A helical minibinder against the bacterial glycine cleavage system H protein

This site on the bacterial glycine cleavage system H protein posed a problem of mixed chemistry. A valine and a tyrosine lay on its strands among acidic side chains and polar loops, so a binder had to cover nonpolar surface while accommodating groups that are costly to take out of water.

Target sequence: MNVPEGIKYTKEHEWCRKEEDGTVTIGITDHAQDALGDVVYVELPQVGEEYESGSELAEVESTKATAPVYSPVTGKVVAVNDQVESTPELVNRSPYDEGWLVRMEMSVPSQYSKLLTAESYRKHLEEEEEG

Starting binder: QHLSKKRKRERDRRIEELKRQKLAYRLLIILVAQLEQALGVKDPEMKRQYEEIFAFLREVTKILKEEIHRLRAQ

Here is the predicted structure of the unmutated complex.
């Protein structure tokens, strides 16, 4: 499974990348898209909506399952990926690039530094497979 | 104040109706996708027809989502 360095992760299989302007980009991990199978529908929030860390931000639907996407941070939605709404398979083919879901402005920036590193997330994946 | 409360309840009822419709279309998207997989659709013309169906169904969910958002903003 691909777990890029230099971005952050959650135990719920979201990734979170801080951009130069201080916003964060959010999607689901390569592990999550592989476990879900073929993504056929994505439910994205509206720009301007506010979310608490840990609350449901989006939903990803596959032929096999529905997965909630939990916000890794508290903040306000500033963009959503219109391309994944029309072409949901981008989540499978390019989870860390074209398959991004939501961009947020953080209201509690310290939450980002507490997210998992790539190493910690890999360790989490190993523990799930062993349990 | 009574009229305001009545209008809010009516708005909330319409939002719930739209949510049920959106859920139905989401489930239809999943069902159609499962059917396409189960039938092993490979014919290029059939694949195009399924893509048109998905595009239509996804567009309907988008319209419903936008209307729900518009009503919540009132």
């Amino acid at each position: 499974m691909n777990v890029p360095e230099g971005i952050k992760y959650t135990k719920e299989h979201e990734w979170c990348r801080k951009e130069e302007d201080g916003t964060v980009t959010i999607g689901i991990t390569d592990h999550a898209q592989d476990a879900l199978g073929d993504v056929v529908y994505v439910e994205l929030p509206q720009v301007g909506e506010e979310y608490e860390s840990g609350s449901e931000l989006a939903e990803v639907e596959s032929t096999k399952a529905t997965a909630p996407v939990y916000s890794p941070v508290t903040g306000k939605v500033v963009a959503v990926n219109d391309q994944v709404e029309s072409t949901p398979e981008l989540v499978n083919r390019s989870p860390y690039d074209e398959g991004w879901l939501v961009r947020m402005e953080m209201s509690v920036p310290s939450q980002y530094s507490k997210l998992l590193t790539a190493e910690s997330y890999r360790k989490h994946l190993e523990e799930e497979e062993e349990g | 104040q009574h009229l305001s409360k009545k209008r809010k309840r009516e708005r909330d009822r319409r939002i719930e109706e739209l949510k049920r419709q959106k859920l139905a279309y989401r489930l239809l998207i999943i069902l159609v996708a499962q059917l396409e997989q189960a039938l092993g659709v490979k014919d290029p013309e059939m694949k195009r027809q399924y893509e048109e169906i998905f595009a239509f169904l996804r567009e309907v969910t988008k319209i419903l989502k936008e209307e729900i958002h518009r009503l919540r903003a009132q």

All structures and binding effects described here were predicted by a model, and experiments might show something different.

From the starting binder's first helix, Ile29 and Ala33 covered target Val40, Lys22 and Arg26 met target glutamates, and Gln34 and Gln37 reached target Thr63. The second helix contributed Arg58, Thr61, Lys65 and His69. Each step mutated the current lead, meaning the best design so far, and was compared with it.

Step 1, R26A/I30W/Q37N, came out far behind in the prediction. Binder Arg26 had rested on target Tyr41 and formed salt bridges with Glu59 and Glu61, which alanine cannot do. Tryptophan added bulk and asparagine shortened a hydrogen-bonding side chain, but the variant had no reliable placement, and the causes could not be separated.

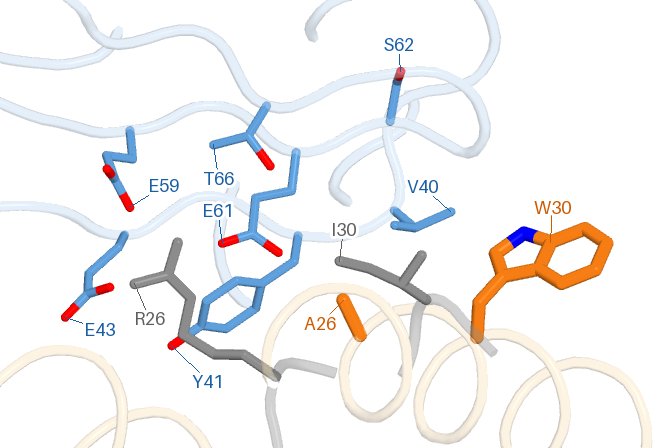
R26A/I30W near target Tyr41, Glu59 and Glu61, with old side chains gray, new ones orange and target residues blue. The close-ups each come from a single predicted structure, whose polar contacts are dashed; only those that persist from model to model count as bonds in the text.

In step 2, the predicted effect of R26G/Q37I/H69Y was strongly negative, and the binding arrangement became uncertain. Glycine removed the charge of binder Arg26 and may have loosened the helix, while isoleucine could not replace the hydrogen bonds from binder Gln37 to target Asp38 and Thr63.

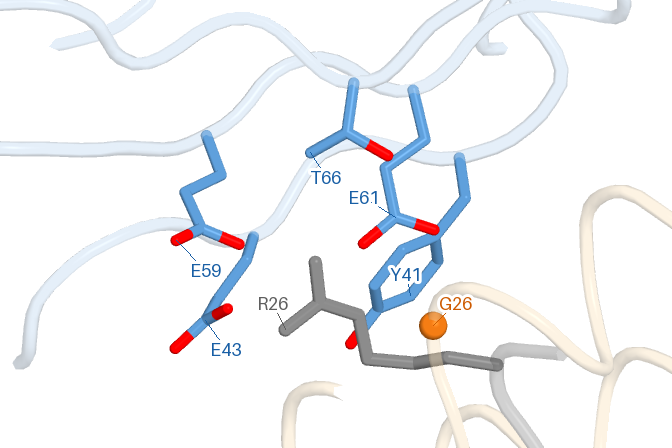
R26G beside target Tyr41, Glu59 and Glu61.

Step 3, R26W/I30L/R58H, was expected to give a much weaker binder. Binder Arg58 had hydrogen-bonded to the backbone of target Val40 and leaned on Pro88. Replacing it along with Arg26 plausibly cost both helices their polar anchors, though no dependable complex emerged to show this.

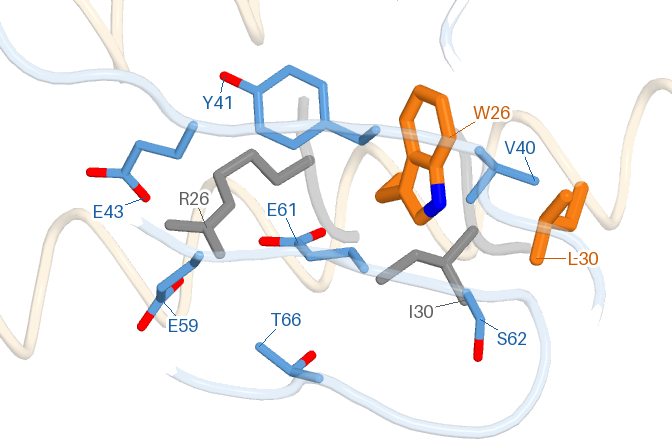
R26W/I30L with target Val40, Tyr41, Glu59 and Glu61.

Step 4 tried K65E alone, which fell far behind in the prediction. Binder Lys65 had paired with target Glu85 and donated a hydrogen bond to the Leu44 backbone. Glutamate did neither and sat close to target Glu43, suggesting that repulsion compounded the lost attraction.

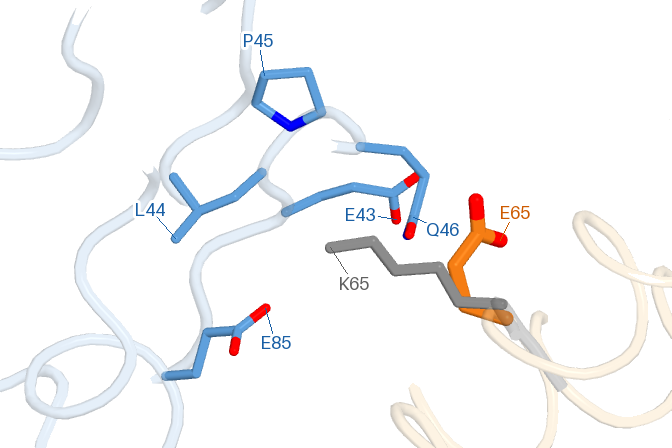
K65E among target Glu43, Leu44 and Glu85.

For R26E/R58E/H69R, in step 5, the predicted effect was large and negative. The binder could not be placed with confidence. Turning both arginines into acids probably traded their salt bridges and backbone hydrogen bond for repulsion from the acidic surface.

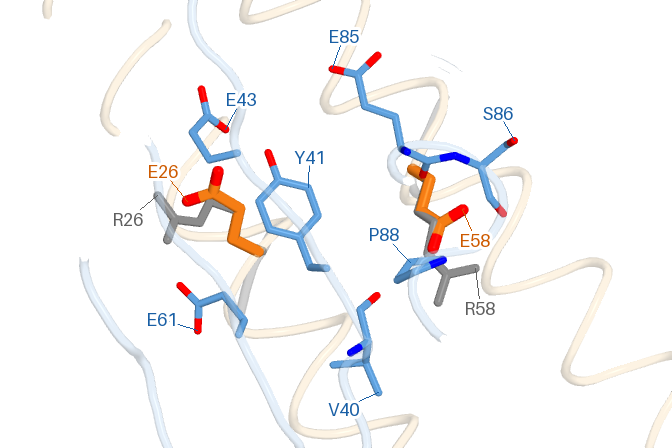
R26E/R58E laid onto the earlier pose, near target Val40, Glu61 and Pro88.

Step 6 made R58W by itself, and a far weaker binder was expected. No trustworthy pose remained. Tryptophan can stack on proline, but its rigid ring presumably could not reproduce arginine's combined reach to target Pro88 and the Val40 backbone.

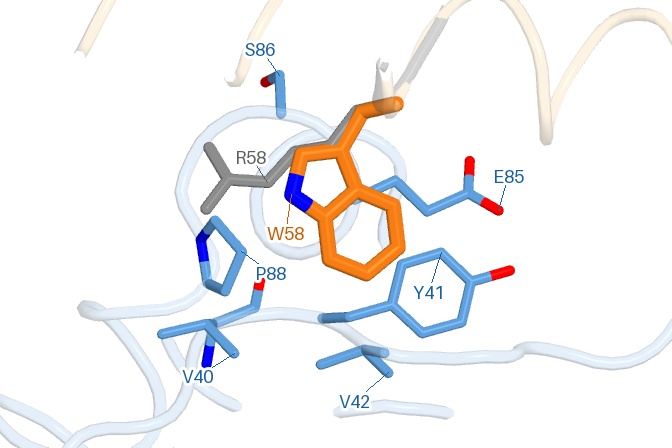
R58W superimposed on the earlier pose, with target Val40 and Pro88.

R58Q, in step 7, also came out far behind in the prediction, with its placement unresolved. Glutamine can donate hydrogen bonds but is shorter than arginine and neutral, so polarity alone seemed insufficient near the target's Val40 backbone.

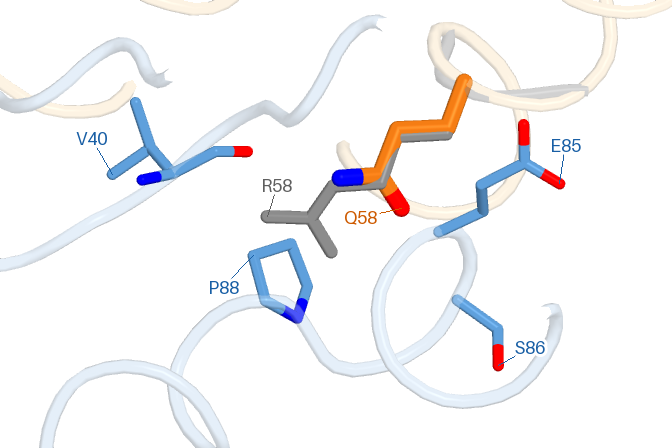
R58Q overlaid on the earlier pose, beside target Val40, Glu85 and Pro88.

Step 8, H69R, left the prediction about level and was not kept. Arginine lay against target Gln46 as histidine had, and binder Arg26 added packing on target Glu61. Extra positive charge evidently offered little at this edge of the interface.

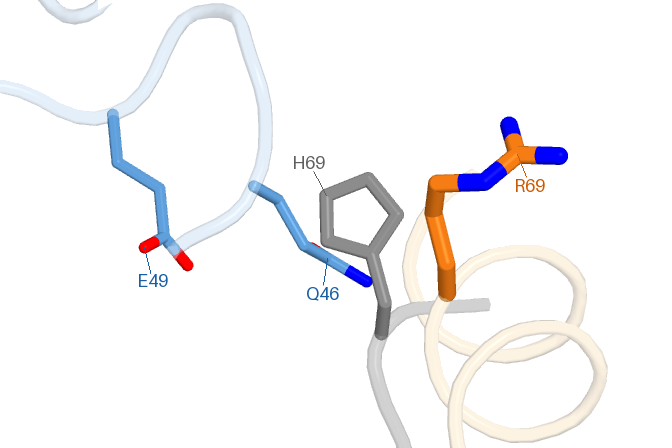
H69R next to target Gln46 and Glu49.

Step 9 introduced A33R, whose predicted effect was negative. Binder Ala33 had fitted against target Val40, whereas arginine reached Glu61 and Thr63, and the binder shifted. Binder Lys22 and Arg26 found salt bridges to target Glu56, but the former lost target Glu43 and the latter lost Tyr41 and Glu61. The long side chain seemed to gain its own salt bridge by disturbing a better arrangement.

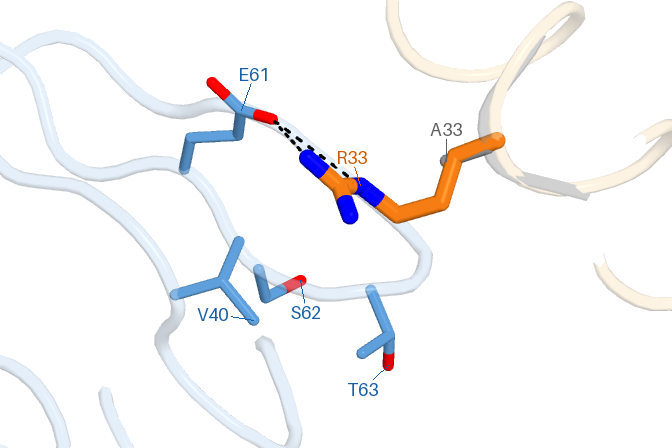
A33R near target Val40, Glu61 and Thr63, with the old binder laid onto the new pose.

Step 10 introduced I30V, which came out ahead in the prediction and became the current lead. Both side chains touched target Glu61, so the contacts did not explain the gain. The smaller valine may have crowded that charged residue less.

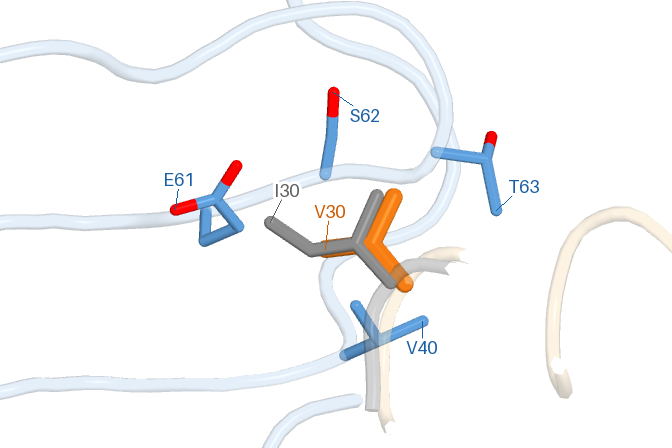
I30V beside target Val40, Glu61 and Thr63.

With R58M, step 11 was expected to yield a much weaker binder, and no settled pose was found. Methionine is long and flexible enough that it might pack on target Pro88, but it lacks arginine's charge and its hydrogen-bond donors for the Val40 backbone.

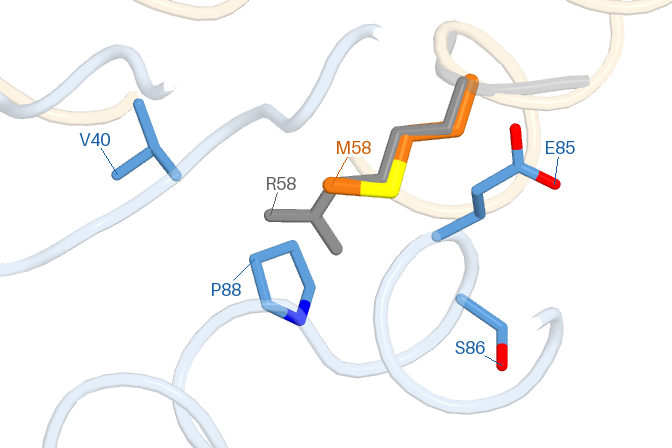
R58M laid onto the earlier pose, with target Val40 and Pro88.

Step 12, V30I/T61I/K65E, had a strongly negative predicted effect and left the docking uncertain. It undid the valine and repeated the charge reversal of step 4, which could account for the loss. Little could therefore be learned about replacing binder Thr61, which had rested on target Tyr41.

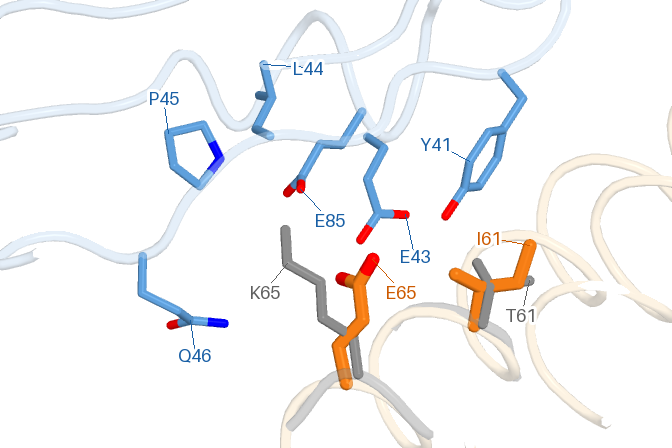
T61I/K65E overlaid on the earlier pose, near target Tyr41, Glu43 and Glu85.

In step 13, V30M/A33T/R58V landed far behind in the prediction, without a credible bound arrangement. Valine could not supply the hydrogen bond made by binder Arg58, a likely cause given the single mutations there. Larger residues facing target Glu61 and Val40 may have contributed.

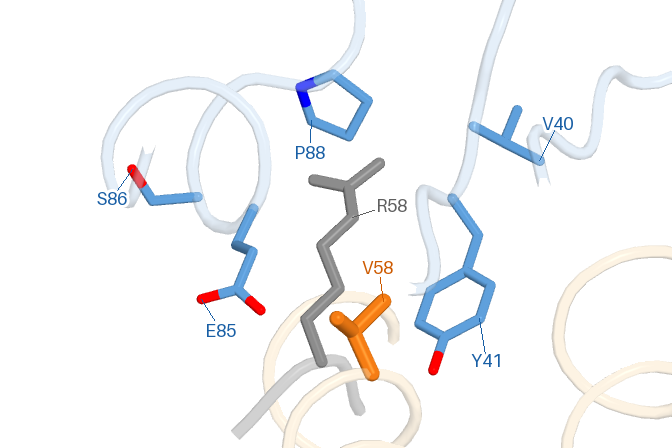
R58V with target Val40, Tyr41 and Pro88.

In step 14, L23D/F54K/H69Y was expected to be a stronger binder and became the current lead. Binder Tyr69 kept the packing on target Gln46, perhaps using its broader ring, and binder Lys65 gained a salt bridge to target Glu43. Binder positions 23 and 54 turned from hydrophobic to charged, with no persistent target contact before or after. No single mutation could be credited.

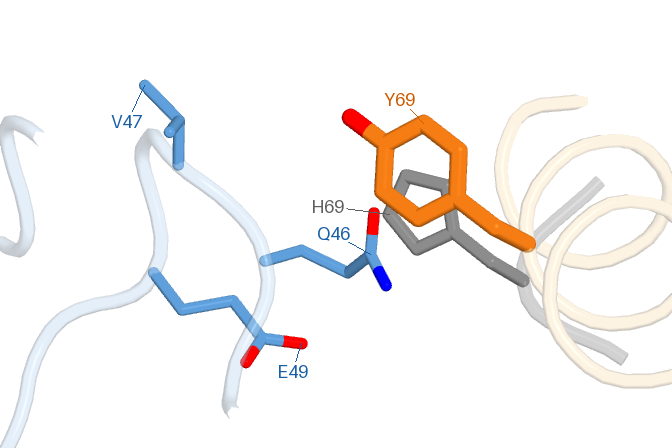
H69Y beside target Gln46, Val47 and Glu49.

The predicted effect of step 15, I29K/Q34M/Q37M, was sharply negative, and the pose was in doubt. Binder Ile29 had covered target Val40 and Tyr41, where burying a charge would probably be costly. The methionines also lacked the groups with which the glutamines had hydrogen-bonded to target Asp38 and Thr63.

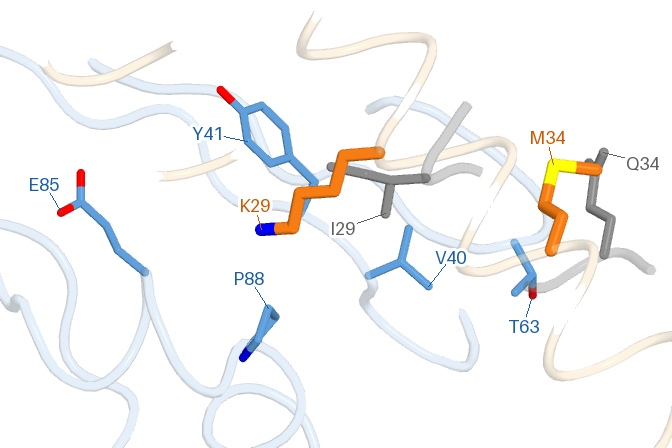
I29K/Q34M near target Val40, Tyr41 and Thr63.

Step 16, I29L/A33G/K65R, came out behind in the prediction. Leucine still covered target Val40 and Tyr41, but glycine only grazed Val40 and Thr63. Binder Arg65 held target Glu43 and the Leu44 backbone while losing Glu85, and binder Arg26 gained a bridge to Glu43. Thinner packing or the missing Glu85 pairing might have been responsible.

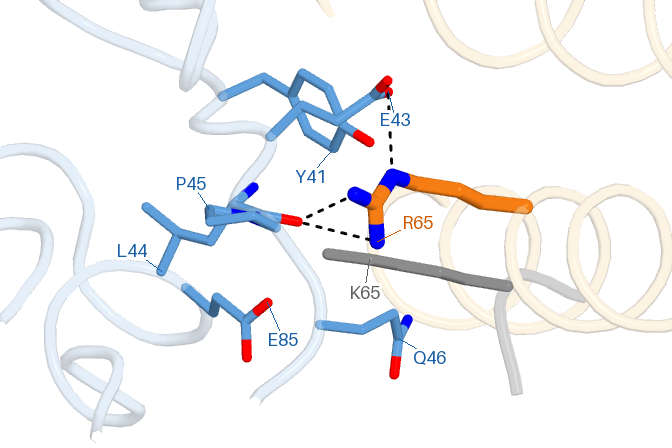
K65R among target Glu43, Leu44 and Glu85.

Q37E/L57G/T61A, in step 17, made little predicted difference and was not carried forward. Binder Glu37 lost the hydrogen bonds to target Asp38 and Thr63, binder Ala61 still touched target Tyr41, and position 57 had no lasting contact either way. Binder Lys65 lost target Glu43, but new contacts may have compensated, from binder Lys62 to target Glu85 and binder Tyr69 to target Glu49.

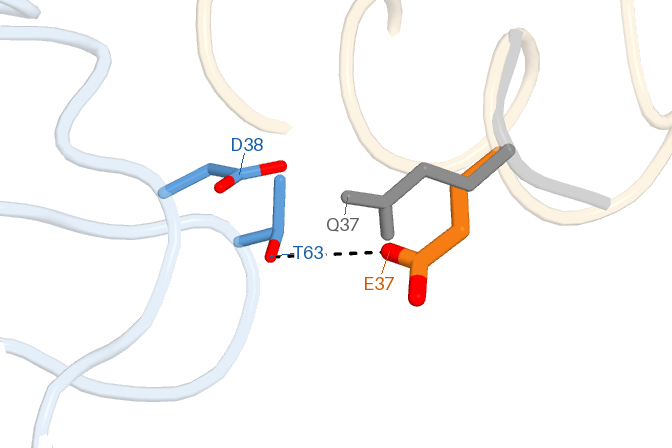
Q37E next to target Asp38 and Thr63.

Step 18, K19E/V30I/Y69H, was expected to be a weaker binder. The restored isoleucine and histidine still met target Glu61 and Gln46, and binder position 19 made no regular contact, but binder Lys65 lost its bridge to target Glu43. The result agreed with the earlier preference for valine without isolating it.

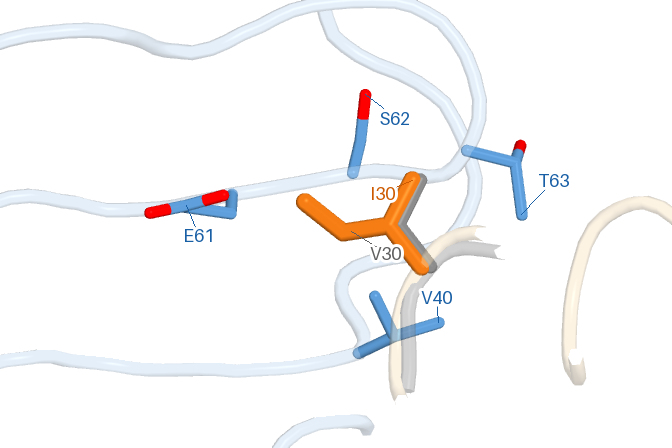
V30I with target Val40, Glu61 and Thr63.

Step 19, K22E/A33V/R58K, came out far behind in the prediction and could not be positioned reliably. It reversed the charge paired with target Glu43, added bulk against Val40 and exchanged arginine's guanidinium for an amine. Whether lysine alone could serve at binder position 58 remained open.

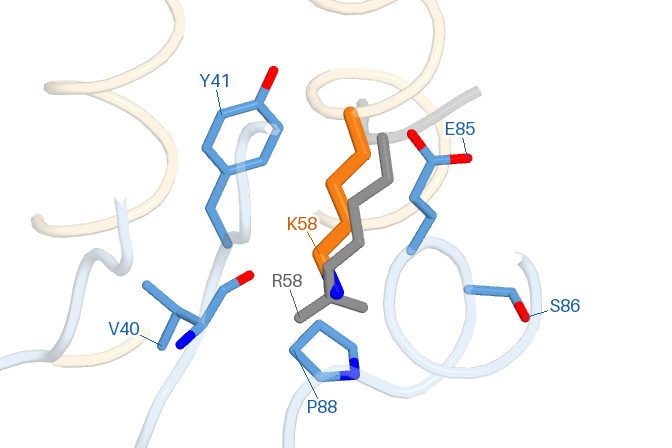
R58K beside target Val40, Glu85 and Pro88.

The best design was that of step 14, carrying L23D/I30V/F54K/H69Y. It came out far ahead of the start in the prediction, with a confidently modelled interface, although binder Glu51 lay near the like charge of target Glu89.

Final binder: QHLSKKRKRERDRRIEELKRQKDAYRLLIVLVAQLEQALGVKDPEMKRQYEEIKAFLREVTKILKEEIYRLRAQ

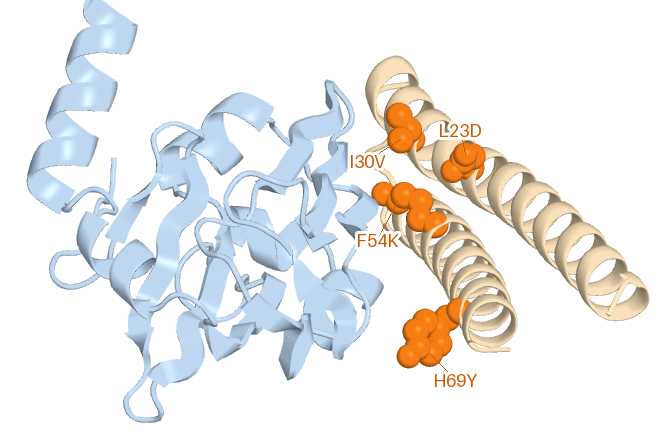
The final complex, with the target pale blue, the binder pale orange and the side chains of L23D/I30V/F54K/H69Y as orange spheres.

Overall, the predictions favored a small nonpolar center ringed by well-placed positive charges. The clearest requirements were binder Arg58, at the target's Val40 backbone and Pro88, and binder Lys65, among target Glu43, Leu44 and Glu85. Support for binder Lys22 and Arg26 opposite the glutamates, and for an aliphatic residue at position 29 over target Val40 and Tyr41, came only from combined mutations. Compact side chains suited binder positions 30 and 33, with valine and alanine preferred. Binder Gln34 and Gln37 supplied hydrogen bonds at target Thr63, though positions 37, 61 and 69 appeared more tolerant, and Tyr69 belonged to the best combination. The predictions argued against acids facing the target's glutamates, charge over its nonpolar patch, a long side chain at position 33, and every tested replacement of Arg58.